Q: The target is a DNA primase/polymerase bifunctional N-terminal domain-containing protein from Corynebacterium, possibly just one domain of it.

Target sequence: MTQTARWARADKKKPITPTGRPASSTDNSTWSRYRDVQQGAGDGYGVMLGGGLGCYDLDHCIDDGVVASWAVEFIGEIPEEIVFMERSVSGTGIHVFVEADETPGYRRGKVERYSRGRFIRVTGVRLEV

Starting minibinder: QRRRSSLFDYAVAAELGDPEALEEFLSSFSSARSRRRFLRFFFGDDNPFFDEDSPYYYAFRRYFQ

Modelled complex:
Amino acid sequence: MTQTARWARADKKKPITPTGRPASSTDNSTWSRYRDVQQGAGDGYGVMLGGGLGCYDLDHCIDDGVVASWAVEFIGEIPEEIVFMERSVSGTGIHVFVEADETPGYRRGKVERYSRGRFIRVTGVRLEV
Amino acid sequence: QRRRSSLFDYAVAAELGDPEALEEFLSSFSSARSRRRFLRFFFGDDNPFFDEDSPYYYAFRRYFQ
Repeated sequence: MTQTARWARADKKKPITPTGRPASSTDNSTWSRYRDVQQGAGDGYGVMLGGGLGCYDLDHCIDDGVVASWAVEFIGEIPEEIVFMERSVSGTGIHVFVEADETPGYRRGKVERYSRGRFIRVTGVRLEV
Repeated sequence: QRRRSSLFDYAVAAELGDPEALEEFLSSFSSARSRRRFLRFFFGDDNPFFDEDSPYYYAFRRYFQ
């Protein structure tokens, strides 16, 4: 049986359960299934990274709907298999979801990369570069 | 207005029997591999496209071959 509980409701960028209790990106007993986060507390929902799902978080790379050339170049050089790309909640950043082994997170300039222990509030606003 | 805003809303549209929304969703992926990866990571065993008892398994099989 494949475990699919990697979802949580969001209060801004903080993960919570559908009933409004705190959810933890490192305690999977607090995670919910996709169908259970379609309604509930908070103002959105997102996913917990890990188990082969990672994310590059590219900050301040969209201006007036135009993706910056550095971000296009960075995405083109990502070594992992890309699963899905979306605009961030602010509309100025990009989430690049990738298939990745679990490793410690890092930040370099406007780019962060996580593959475990992190909640990403999703928008589902698909983006192509 | 809340008609369309999120790729994740298409899974709900599938349960509501909206085949045009579902065709649009599946067609937005460039390959069967990318469709399968997205569905596996985000929907897992709640995924009606991988369930042989689901009508969507047979109806949309071309997208996964």

A: All structures and effects here are computed, not measured, and each outcome comes from comparing predicted interfaces.

Q: What do the binder substitutions Y10E and F43L do?

A: Predicted affinity is essentially unchanged. Binder position 10, in helix 1, has no steady target contact with either residue. In helix 3, leucine packs against target Y34 as phenylalanine did, suggesting that this contact needs no aromatic ring. The starting sequence remains the working design.

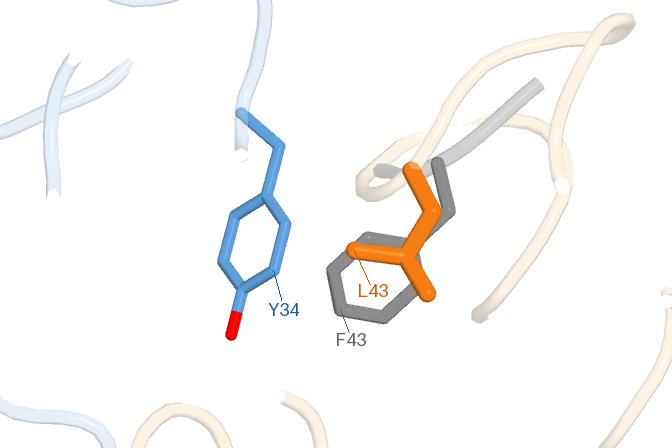
F43L beside target Y34, with the old side chain gray, the new one orange and target residues blue. Each close-up shows one of several predicted models, with close polar atoms joined by dashes; the text counts only contacts that most of the models share.

Q: What about F41L with F42W?

A: The design ranks lower and is set aside. Both phenylalanines sit in helix 3: F41 packs against target G52, L53, V83 and E99, and F42 against target W7, V47, L53, F84 and F97. The variant cannot be placed confidently. Tryptophan may be too bulky for that hydrophobic pocket, though the pair doesn't isolate it.

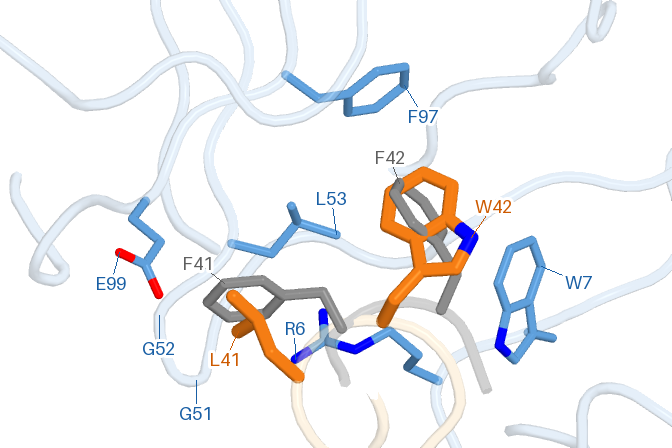
F41L and F42W among target R6, W7, L53, F97 and E99.

Q: And S6G with L7S?

A: Predicted affinity falls, and the binding mode becomes uncertain. In the working design, loop residue S6 hydrogen-bonds to the backbone of target T123, while L7 in helix 1 packs against target F84. Glycine adds flexibility and serine offers little hydrophobic surface, so either could loosen this segment.

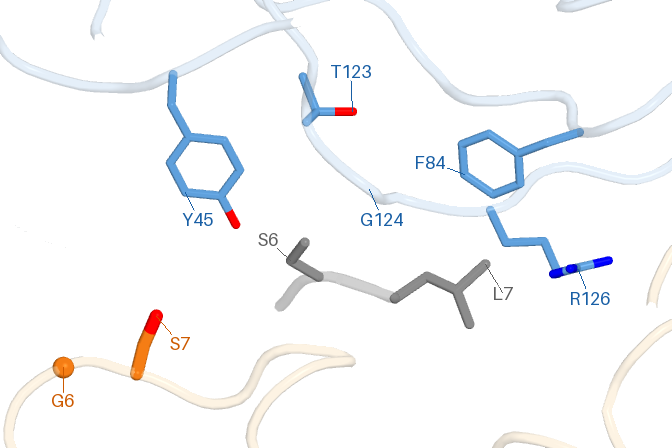
S6G and L7S, overlaid on the starting pose, near target Y45, F84, T123 and G124.

Q: How do F41N and D45Y fare?

A: They are expected to hurt, and leave no reliable placement. Asparagine puts a polar amide where binder F41 covered target L53 and V83, plausibly a poor match. Tyrosine also adds bulk in the loop where binder D45 rested against target T4.

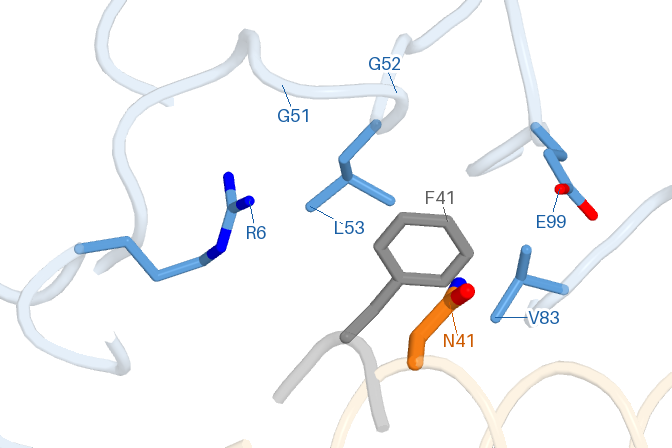
F41N, overlaid on the starting pose, near target G52, L53, V83 and E99.

Q: What happens with S6N and F42E?

A: The modelled interface deteriorates, with no dependable pose. Asparagine remains polar, like the serine that bonded to target T123. Glutamate is the likelier cause, since it would bury a charge among target W7, V47, L53 and F97, where binder F42 sat.

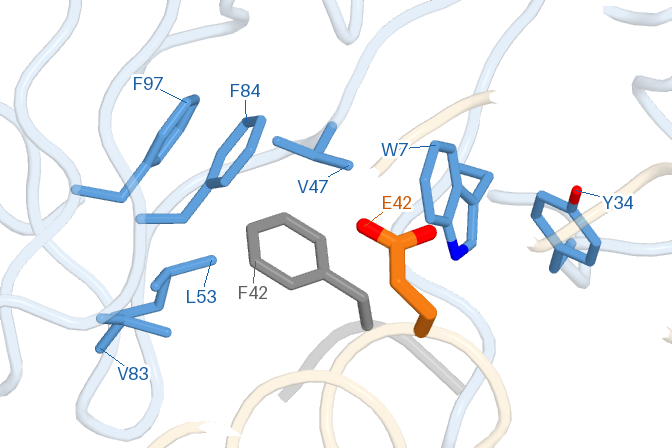
F42E, overlaid on the starting pose, among target W7, V47, L53, F84 and F97.

Q: What comes of F29D with R37K?

A: Predicted affinity decreases, and the docking is uncertain. Binder loop residue F29 packed against target R126, while R37 in helix 3 formed a salt bridge with target E81 and touched V83. Aspartate gives up the ring's broad surface, and lysine keeps the charge but has less reach and fewer hydrogen-bond donors. Either could matter.

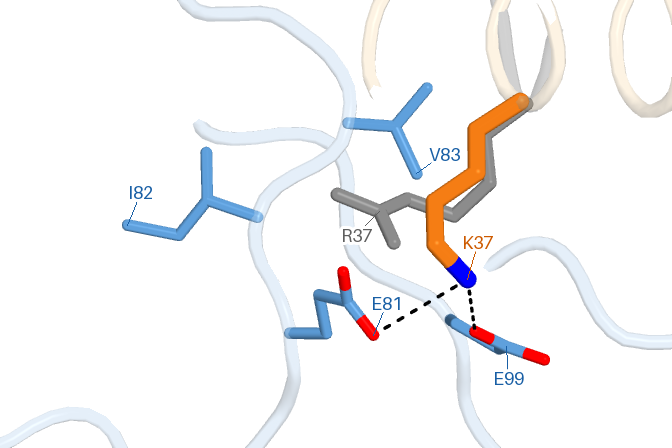
R37K near target E81, V83 and E99.

Q: And F8L with F43N?

A: This design ranks lower, with no clear position on the target. Binder F8, in helix 1, fits among target W7, Y45, F84, V122 and G124, a space leucine may underfill. Asparagine also removes the hydrophobic packing that both phenylalanine and leucine at binder position 43 offered target Y34.

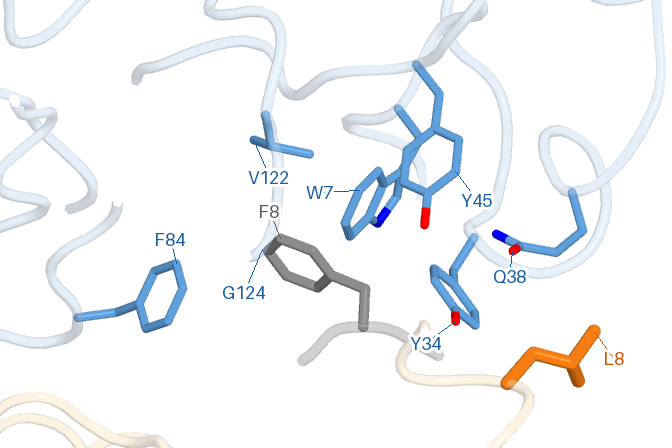
F8L, overlaid on the starting pose, among target W7, Y45, F84, V122 and G124.

Q: What do S5A and F38W do?

A: Predicted affinity falls, and no trustworthy pose emerges. Binder loop residue S5 only grazed target G124 and V125, whereas F38 in helix 3 packed against target F84. Crowding by the larger tryptophan seems the more likely explanation.

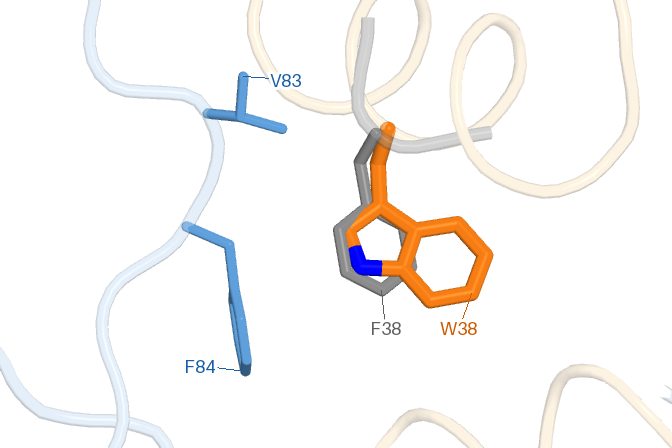
F38W beside target V83 and F84.

Q: How about F8M with F43Y?

A: The pair is expected to hurt, and the fit becomes uncertain. Methionine is hydrophobic but lacks the flat ring that binder F8 set among the target's aromatics. Tyrosine adds a hydroxyl where binder F43 met target Y34. Both designs that replace F8 rank lower, hinting that its shape matters, but both also change position 43.

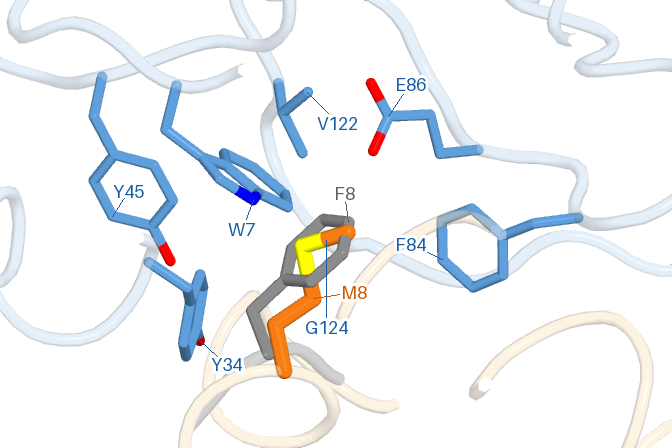
F8M among target W7, Y45, F84 and V122.

Q: What about D9M with D46F?

A: The modelled interface deteriorates, with no convincing placement. Binder D9, in helix 1, only brushed target Y34 and Y45, while loop residue D46 formed a salt bridge with target R35. Phenylalanine cannot make that bridge, and both substitutions put hydrophobic groups at what may be a water-exposed rim.

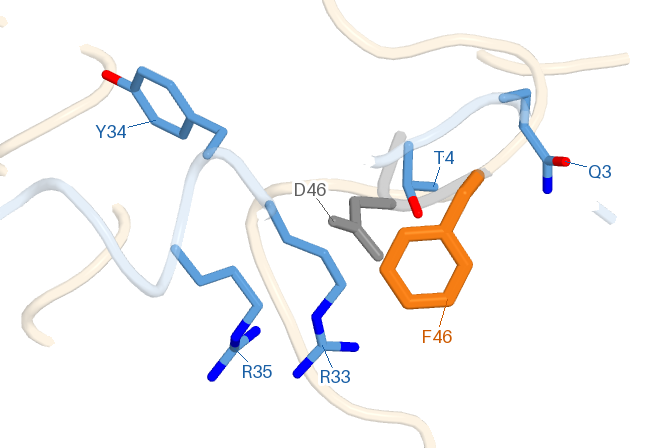
D46F near target Q3, T4, Y34 and R35.

Q: And F38Y with D46S?

A: Predicted affinity decreases, again without a well-defined pose. Tyrosine brings a hydroxyl to the nonpolar contact between binder F38 and target F84, and serine lacks the charge that paired binder D46 with target R35. Their effects can't be separated, and the working design is still the starting sequence.

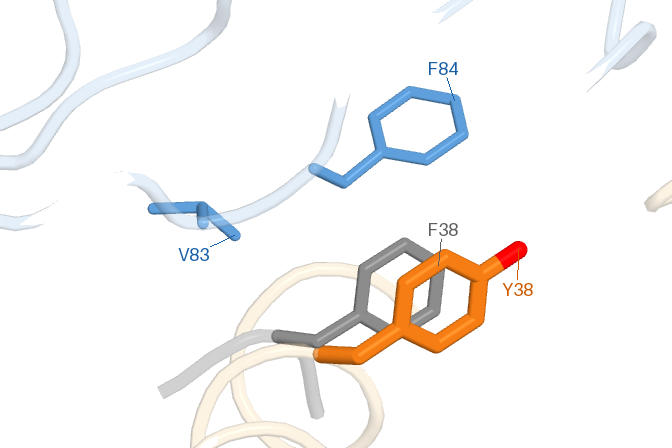
F38Y beside target V83 and F84.

Q: What happens with S28A and F41L?

A: Predicted affinity rises sharply, and this becomes the working design. In helix 2, A28 packs against target R126, where serine made a backbone hydrogen bond. L41 loses contact with target L53 but keeps G52, V83, E99 and the backbone bond to R6.

Elsewhere, binder D9 gains hydrogen bonding to target Y34 and binder F42 reaches target V83. Binder S6 loses its bond to target T123, and binder F8 its bond to target Y34 and packing on Y45. The smaller leucine may let the binder settle differently, and alanine may steady its helix, but neither is isolated. The result does point to F42W as the problem in the earlier pairing with F41L.

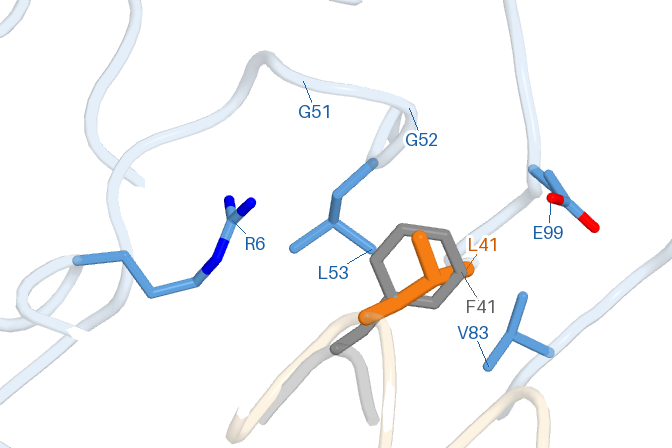
F41L among target R6, G52, L53, V83 and E99.

Q: What do S6N and L7M do on that background?

A: The design ranks higher, and both are carried forward. Binder N6 hydrogen-bonds to target Y45, where serine only rested against target G124. M7 preserves leucine's packing on target F84 and its backbone bond to G124. Binder R33 regains a salt bridge with target E81, while binder F42 loses contact with target V83 and F84. The amide's longer reach may contribute, and its acceptance here casts further suspicion on F42E in the earlier pair.

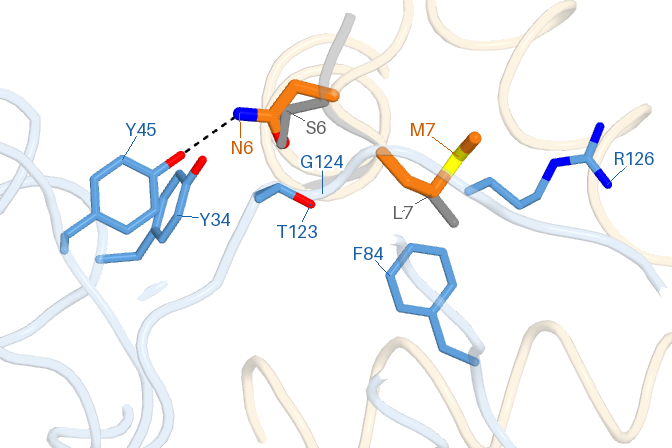
S6N and L7M near target Y45, F84, T123 and G124.

Q: How do N47S and E52P fare?

A: The modelled interface improves, and both join the working design. These binder loop positions have no steady target contact before or after, so contacts don't explain the gain. Proline might stiffen the loop following helix 3.

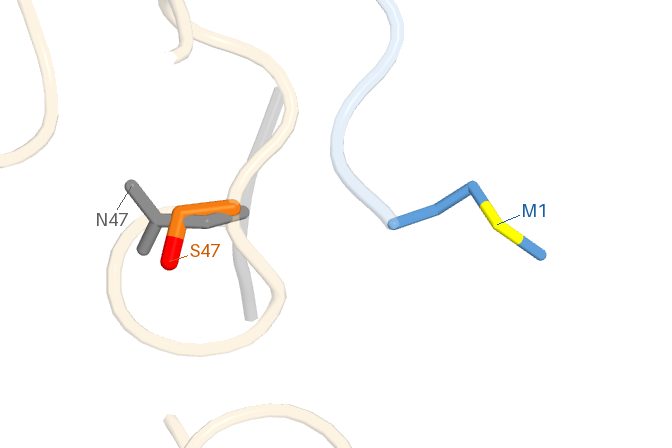
N47S near target M1.

Q: What about L22F with R36L?

A: Predicted affinity falls steeply, so neither is kept. Binder positions 22, in helix 2, and 36, in helix 3, make no steady target contact in either form. Yet binder F43 loses its packing on target T2, and binder F43 and G44 lose backbone hydrogen bonds to target T4. Altered packing within the binder may displace the end of helix 3.

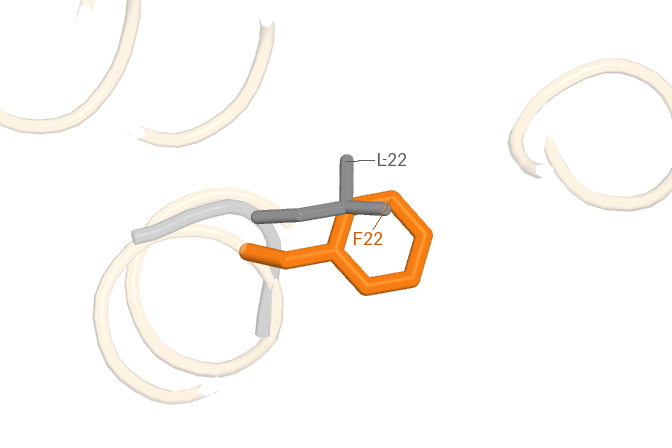
L22F, with no target residue close enough to draw.

Q: And D9E with Y58R?

A: The design ranks lower. Binder D9 hydrogen-bonds to target Y34, whereas E9 merely skims target Y34 and Y45. The charge is the same, so the longer side chain may misplace the carboxylate. Binder position 58, in helix 4, has no steady target contact either way.

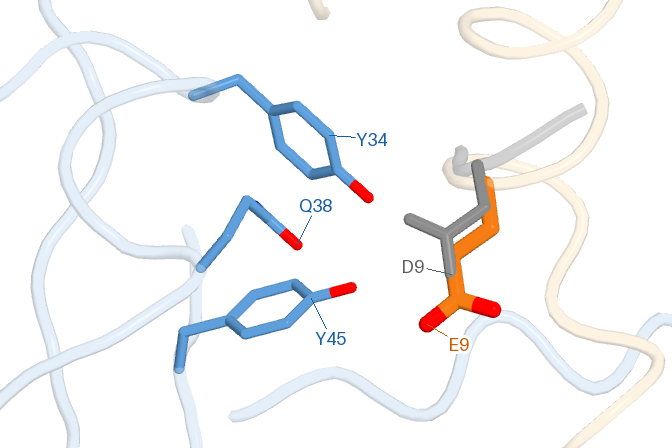
D9E near target Y34, Q38 and Y45.

Q: What does D9E do with F60L?

A: Predicted affinity decreases. Binder E9 again misses the bond to target Y34, and binder F43 and G44 lose their hold on target T2 and T4. Position 60, in helix 4, makes no steady contact but might support the binder's fold. Two declines sharing D9E suggest a preference for aspartate, without isolating it.

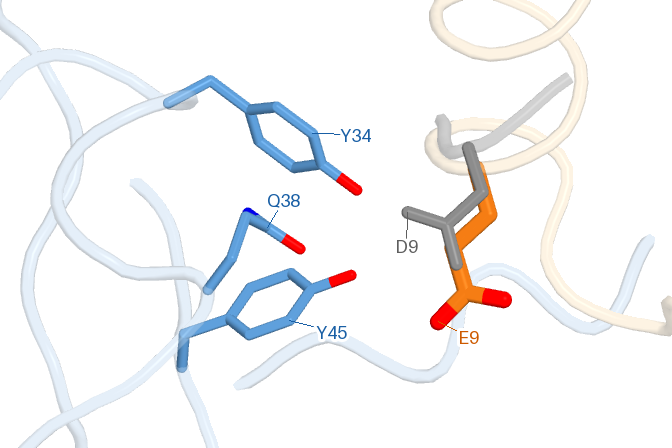
D9E beside target Y34, Q38 and Y45.

Q: Which design is best overall?

A: The one carrying S6N, L7M, S28A, F41L, N47S and E52P. It ranks far above the start, with a confidently predicted interface.

Final sequence: QRRRSNMFDYAVAAELGDPEALEEFLSAFSSARSRRRFLRLFFGDDSPFFDPDSPYYYAFRRYFQ

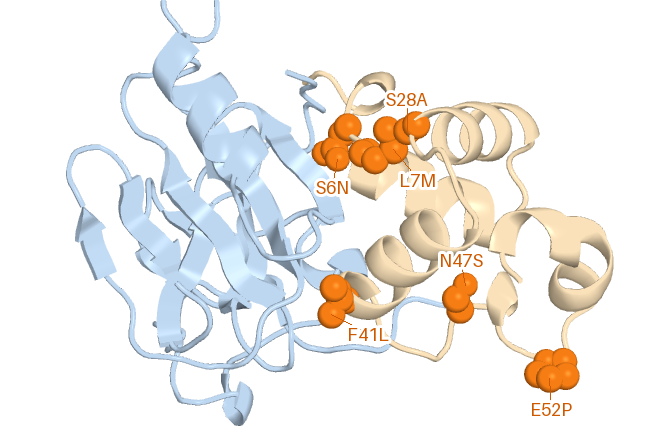
The final complex, with the target pale blue, the binder pale orange and side chains that differ from the start as orange spheres.

Q: What does this target want from a binder?

A: The predictions favor a hydrophobic center of well-matched size. Binder F8 packs against target W7, Y34, F84 and V122, binder F38 against target V83 and F84, and binder F42 against target W7, V47, L53, V83 and F97. All are best left as phenylalanine on this evidence. Hydrophobic M7 and L41 flank them, and F43 covers target Y34, where leucine was tolerated in the starting design.

Around that center, they favor hydrogen bonds from binder N6 to target Y45 and binder D9 to target Y34, salt bridges from binder R37 to target E81 and E99, and a small A28 against target R126. Backbone bonds also tie binder residues 41 to 44 to target T4, R6 and W7, while binder D46 bonds to target Q3.

The predictions disfavor polar or charged residues at the hydrophobic positions, tryptophan at binder 38 or 42, lengthening D9 and replacing D46, though all these lessons come from paired substitutions. Positions away from the target also need care, since changing binder L22 and R36 together is expected to hurt greatly.